Side-chain replacements in a minibinder against a Nocardia DUF2247 protein

The target is a DUF2247 domain-containing protein from Nocardia.

Target sequence: MSDPIEHTAKFRIPASFIVDWARLTPRELHYGYTNQWISSADVVELALGSIVPSGSKMGIVEEISLLLSDELDRIPELMDQLIDRDDRVWTYLALAWVHENQEEFDDPFKTVDLIFADFGYPQDVGEFVTFMPPPPGGVPGYPGLRQRWKDYLEQNRSEFFLSRTPGARNYPREDT

Starting binder sequence: SLKEEVIKLQKEKASEEMKIVLDEVYSIIKDRAEKGEIVIDLDADESDIDRFNKIVDYYIKKALQ

Predicted starting complex, target first:
């Protein structure tokens, strides 16, 4: 008996793309493999030098260890910051792949809508799906959807690539 | 048996309630599309059942919050 594929948007994301868009923790690598976003060959390639330790949250653990007895009401907030979600990076990578490879999809925004559903309707992705109105003051129509998609990718690249790659920084573009 | 009758009636009621919810969701999406607030056109492509079902599922879950 084989398990059914749980997501509706079904494609592979090659390691050669991933290394330019993210650095994965071991749990994130495991998620991508078990949910069939990457192949066994991709796992080997990623393991060669692009995996980061999951201990990026150790600063939060240190802060918790230093709390005084009258500061324990901060625990709920600090525990929320400690959550190491292993699926958020894959939402971002899937949306980045579609964005950079739109010619491979009959309707890229249909694929965005399906990814939105597959990952549990994340609020930030909801800003660029076809069946949701723009945020207050946002540009309507496809031009607004395209810009908010790009903005989402830039913000998440800062989190999943730049913050995880020592010495790599996103420099401002000067040719606009 | 009485149990079988109760189960049958509950399924019929649930189906009717679901039909009412689906009609409301469709009306909301259509109204937003007509106002230019969203870009999807639910009448344009019946072959897009997976997408339609996900949109409806989202609206139902949002209404239940």

Every structure described here, and every gain, loss or lack of change in binding, is a computational estimate rather than a measurement.

The mutant V39M+R51K is expected to be a weaker binder than the starting design, which remains the incumbent, or best design so far. In the starting binder, loop residue V39 lies against target T130, G141, Y142 and L145, while R51 in helix 3 forms salt bridges with target D107 and D113 and a hydrogen bond to T130. Both replacements keep the general chemistry, but the mutant cannot be placed reliably on the target, and their effects cannot be separated.

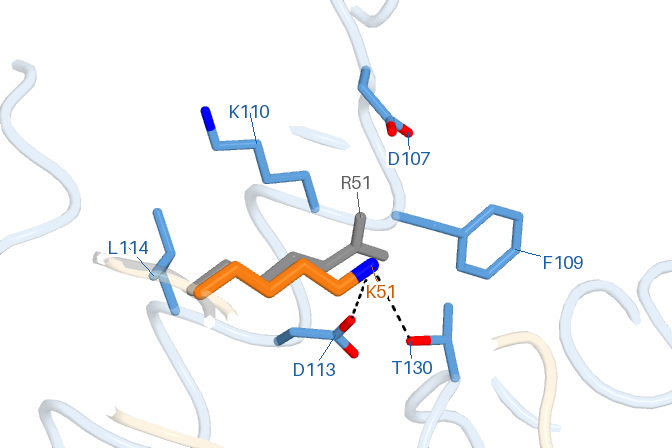
Binder replacement R51K, with the old side chain in gray, the new one in orange, and target residues including D107, K110, D113 and T130 in blue. These views use one predicted model apiece and draw its polar contacts as dashes; the discussion ignores those that don't recur across predictions.

Predicted affinity falls with D48E+K61Q. Binder D48, in a loop, forms a salt bridge with target K110, whereas binder K61 in helix 3 only grazes target Y121. The longer glutamate may fit the salt bridge less well, but with two replacements and no dependable model of the complex, this is conjecture.

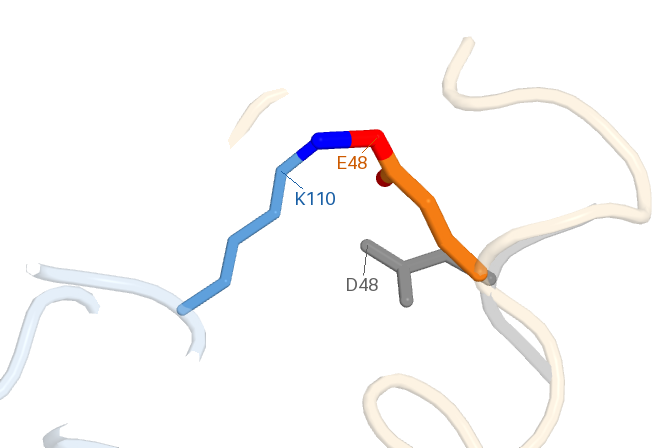
Binder replacement D48E beside target K110.

K54Y leaves computed binding essentially unchanged and is not kept. In binder helix 3, the lysine rests on target A117, and the tyrosine reaches D113, L114 and F131 as well. Binder K61 also settles against target Y121, while binder R51 stops packing against target D113. Covering more surface here brings no evident benefit.

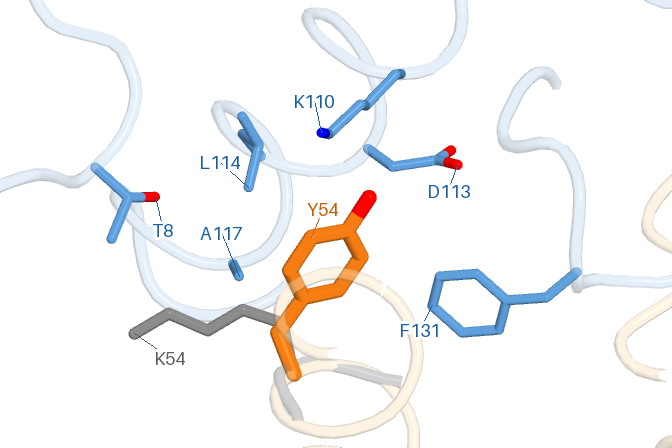
Binder replacement K54Y with target D113, L114, A117 and F131.

R32I+V39E is predicted to destabilize the complex. Binder R32, in helix 2, makes only marginal contact with target P133, while binder V39 faces the largely nonpolar patch around target Y142 and L145. Burying a carboxylate there is plausibly costly, although the mutant's placement is uncertain and R32I may contribute.

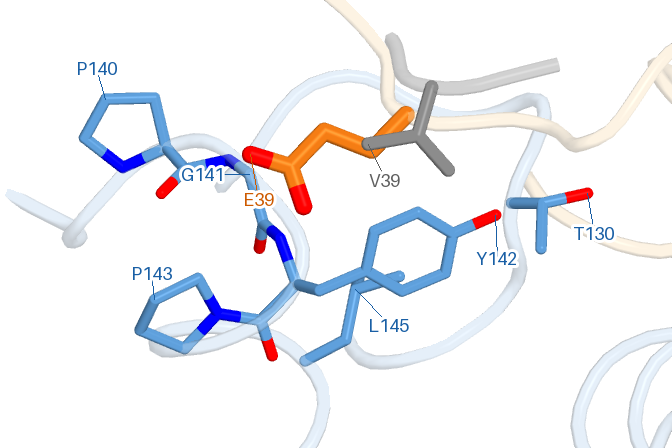
Binder replacement V39E, overlaid on the incumbent's pose, near target T130, G141, Y142 and L145.

With I38R, computed binding goes down sharply. Binder I38 sits in a loop against target F131, M132 and P133. No reliable binding mode emerges for the mutant, and a long, charged side chain is probably a poor match for this hydrophobic stretch.

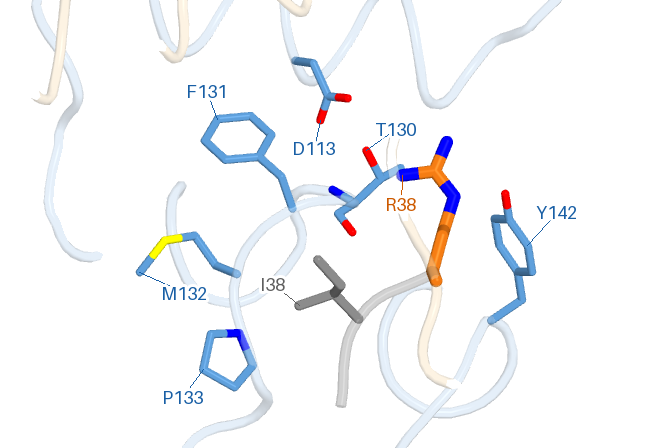
Binder replacement I38R, overlaid on the incumbent's pose, near target F131, M132 and P133.

V39L+K61I is expected to enhance affinity, and this mutant becomes the incumbent. Binder L39 retains the backbone hydrogen bond to target T130 and still lies against G141, Y142 and L145, though no longer against T130. Binder I61 rests on target Y121, which the lysine hardly reached. Elsewhere, binder R51 gains contact with target L114 but nears the like-charged K110 and loses its salt bridge to D107, and binder I40 and D57 lose hydrogen bonds to target T130 and Y121, respectively. Better nonpolar packing may outweigh these polar losses, but neither replacement can be credited alone.

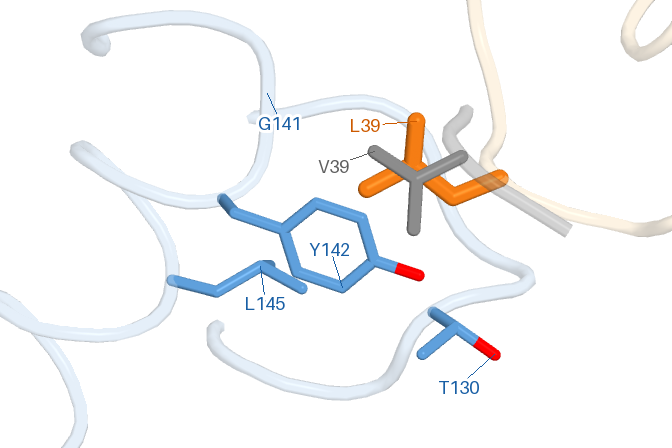
Binder replacement V39L with target T130, G141, Y142 and L145.

On this new background, R51Q is expected to reduce affinity. The binder's arginine forms a salt bridge with target D113, hydrogen-bonds to T130 and lies along K110 and L114. Glutamine keeps only the K110 contact and a hydrogen bond to D113, and binder K54 and Y59 also lose some packing. The site appears to favor arginine's combination of charge and reach.

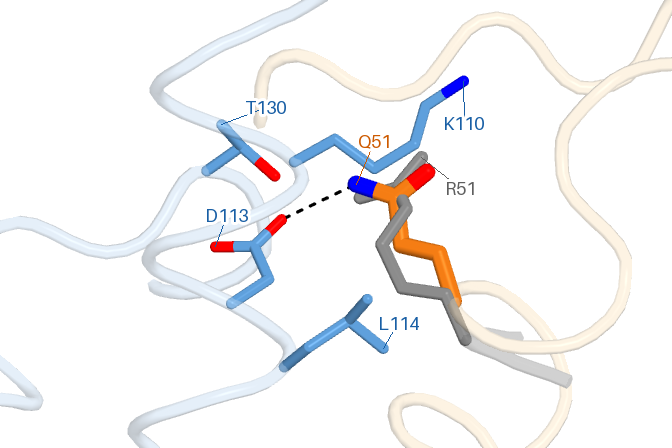
Binder replacement R51Q with target K110, D113, L114 and T130.

Predicted affinity falls steeply for I55L. Binder I55, in helix 3, contacts target F131, and the leucine mutant has no well-defined position on the target. Because the two side chains are hydrophobic isomers, the result suggests that shape matters here, either against F131 or within the binder's own fold.

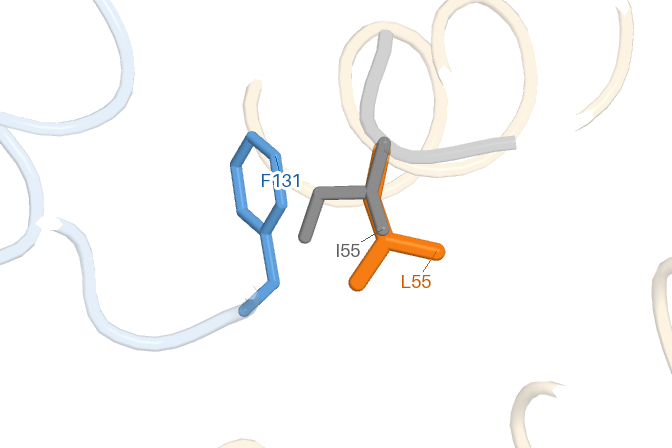
Binder replacement I55L beside target F131.

The I38F mutant is expected to be a much weaker binder. Phenylalanine keeps contact with target F131 but gives up M132 and P133, and binder I40 comes away from target F131. A new backbone hydrogen bond from binder L39 to target Y142 and a restored salt bridge from binder R51 to target D107 do not compensate. Hydrophobicity alone seems insufficient, perhaps because a flat ring cannot follow this surface as isoleucine does.

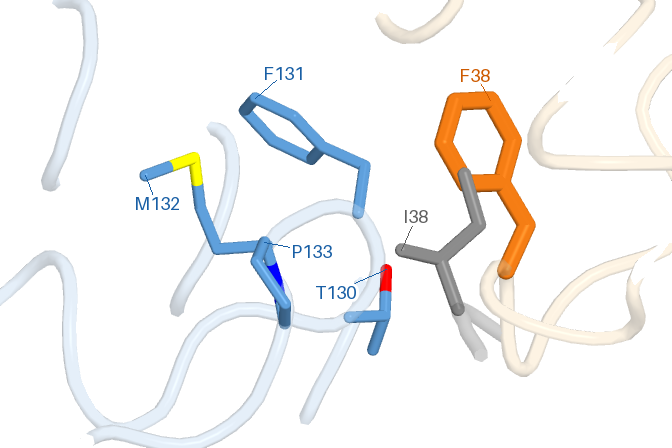
Binder replacement I38F with target F131, M132 and P133.

K3L is predicted to stabilize the complex greatly, and it joins V39L+K61I in the incumbent. Position 3 lies in binder helix 1, where neither lysine nor leucine makes a persistent contact with the target, so the contacts do not explain the gain. An indirect effect on the binder's fold is possible, since leucine suits helices and packs well between them.

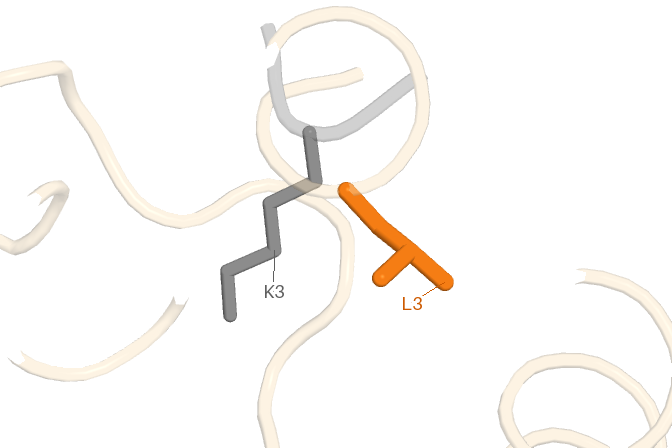
Binder replacement K3L, with no target residue near enough to be drawn.

Against this incumbent, computed binding goes down markedly with I38E. The glutamate still touches target F131 and M132 but loses P133. Binder R32, K54 and Y59 also lose their packing against target P133, L114 and M132, respectively. A charge on this nonpolar surface is a likely cost, and the arginine, phenylalanine and glutamate mutants together point to a need for both isoleucine's shape and its hydrophobicity.

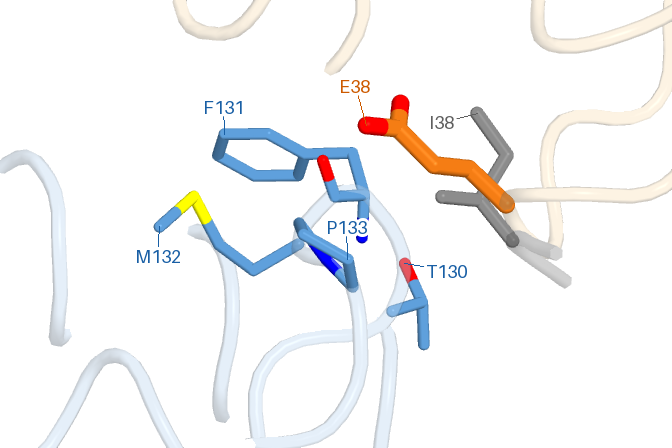
Binder replacement I38E with target F131, M132 and P133.

L39Y has no appreciable effect on predicted affinity, so leucine stays. The binder's tyrosine preserves the backbone hydrogen bond with target T130 and the packing against G141 and Y142, and trades contact with L145 for a hydrogen bond to the G141 backbone. The exchange appears even, suggesting that this loop position has room for a larger side chain.

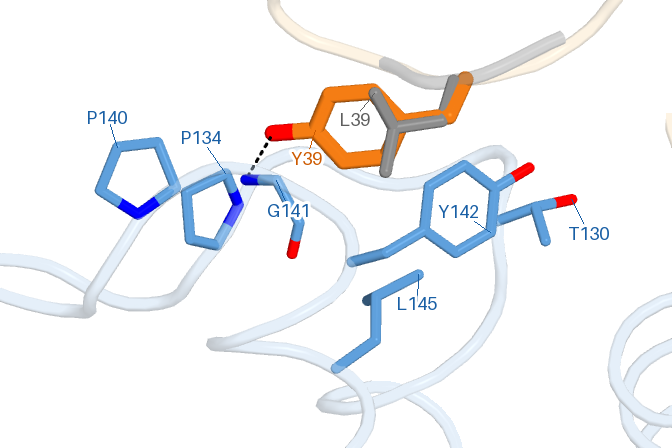
Binder replacement L39Y with target T130, G141, Y142 and L145.

Y58K is predicted to destabilize the complex severely. In binder helix 3, Y58 nestles among target F116, Y121, F131 and M132. The lysine mutant yields no trustworthy model, but it presumably forfeits the ring's packing and brings a charge to an aromatic, hydrophobic pocket.

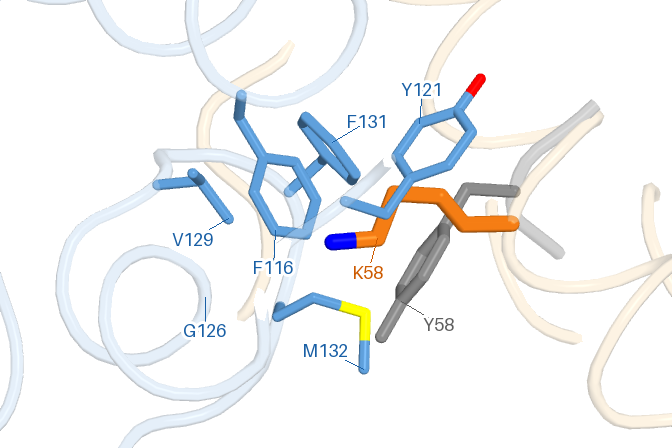
Binder replacement Y58K, overlaid on the incumbent's pose, near target F116, Y121, F131 and M132.

For R32T+R51M, predicted affinity falls. Binder T32 lacks the contact that R32 makes with target P133 in the incumbent. Binder M51 still lies against target D113 and L114 but cannot form the salt bridge to D113, and the hydrogen bond to T130 is gone, while binder K62 gains contact with target M132. The polar losses echo those of R51Q, although either replacement could be responsible.

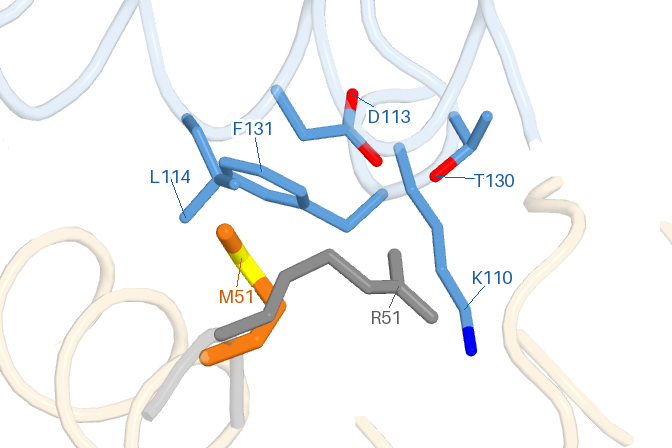
Binder replacement R51M with target K110, D113, L114 and T130.

D48L is expected to give a weaker binder. Leucine remains against target K110 but cannot pair with its charge, and binder R51 loses packing against target D113 and L114. The aspartate may therefore both supply a salt bridge and help to seat the nearby arginine.

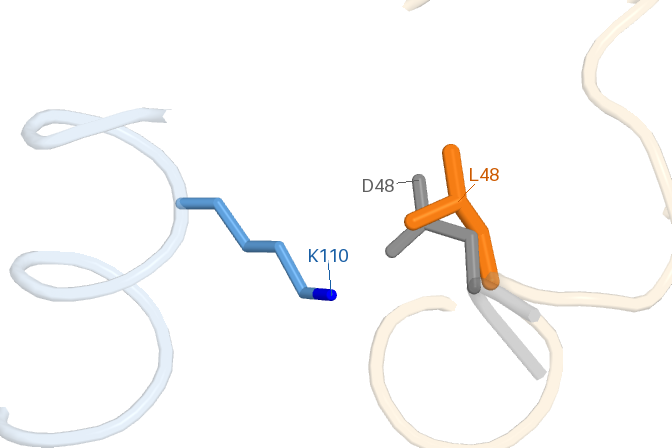
Binder replacement D48L beside target K110.

R32N+D48Y is expected to reduce affinity by a wide margin. Binder N32 loses contact with target P133. Binder Y48 touches target D107 and K110 and hydrogen-bonds to D107, but the salt bridge with K110 disappears. Binder R51 also leaves target L114, and binder K54 loses a backbone hydrogen bond to target Y121. The missing charge pair is consistent with D48L, but the share due to each replacement is unresolved.

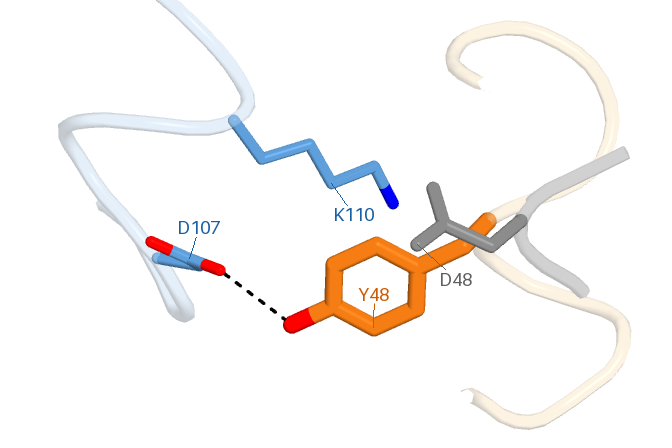
Binder replacement D48Y with target D107 and K110.

The best design overall carries K3L+V39L+K61I. It is expected to be a much stronger binder than the starting design, and its interface is modelled with confidence.

Final binder sequence: SLLEEVIKLQKEKASEEMKIVLDEVYSIIKDRAEKGEILIDLDADESDIDRFNKIVDYYIIKALQ

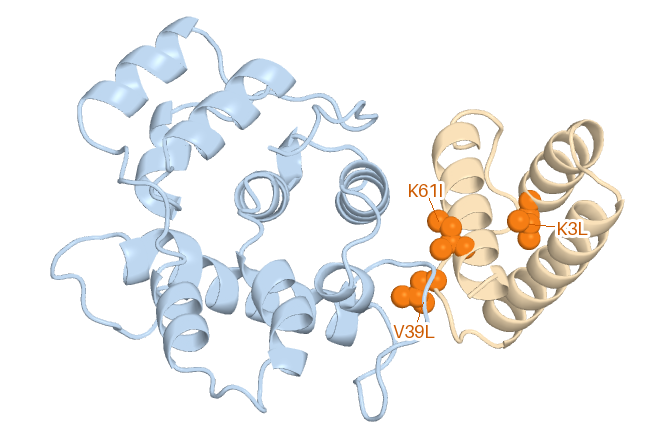
The whole final complex, with the target in pale blue, the binder in pale orange and the side chains that differ from the start as orange spheres.

The predictions favor a binder that covers target F131, M132 and P133 and the neighboring aromatic residues with closely fitting hydrophobic side chains: isoleucine at binder positions 38 and 55, and tyrosine at 58. Binder I40 and Y59 add to this surface but are not tested. At the charged part of the site, the predictions favor aspartate at binder position 48, opposite target K110, and arginine at binder position 51, opposite target D113 and T130. Binder L39 and I61 are favored as a pair, against target Y142 and Y121, respectively, and leucine is strongly favored at binder position 3, away from the interface. Tyrosine is tolerated without gain at binder positions 39 and 54. The binder changes to avoid, on these predictions, are a charge or an aromatic ring at 38, even the closely related leucine at 55, lysine at 58, and neutral replacements that remove the salt bridges at 48 and 51.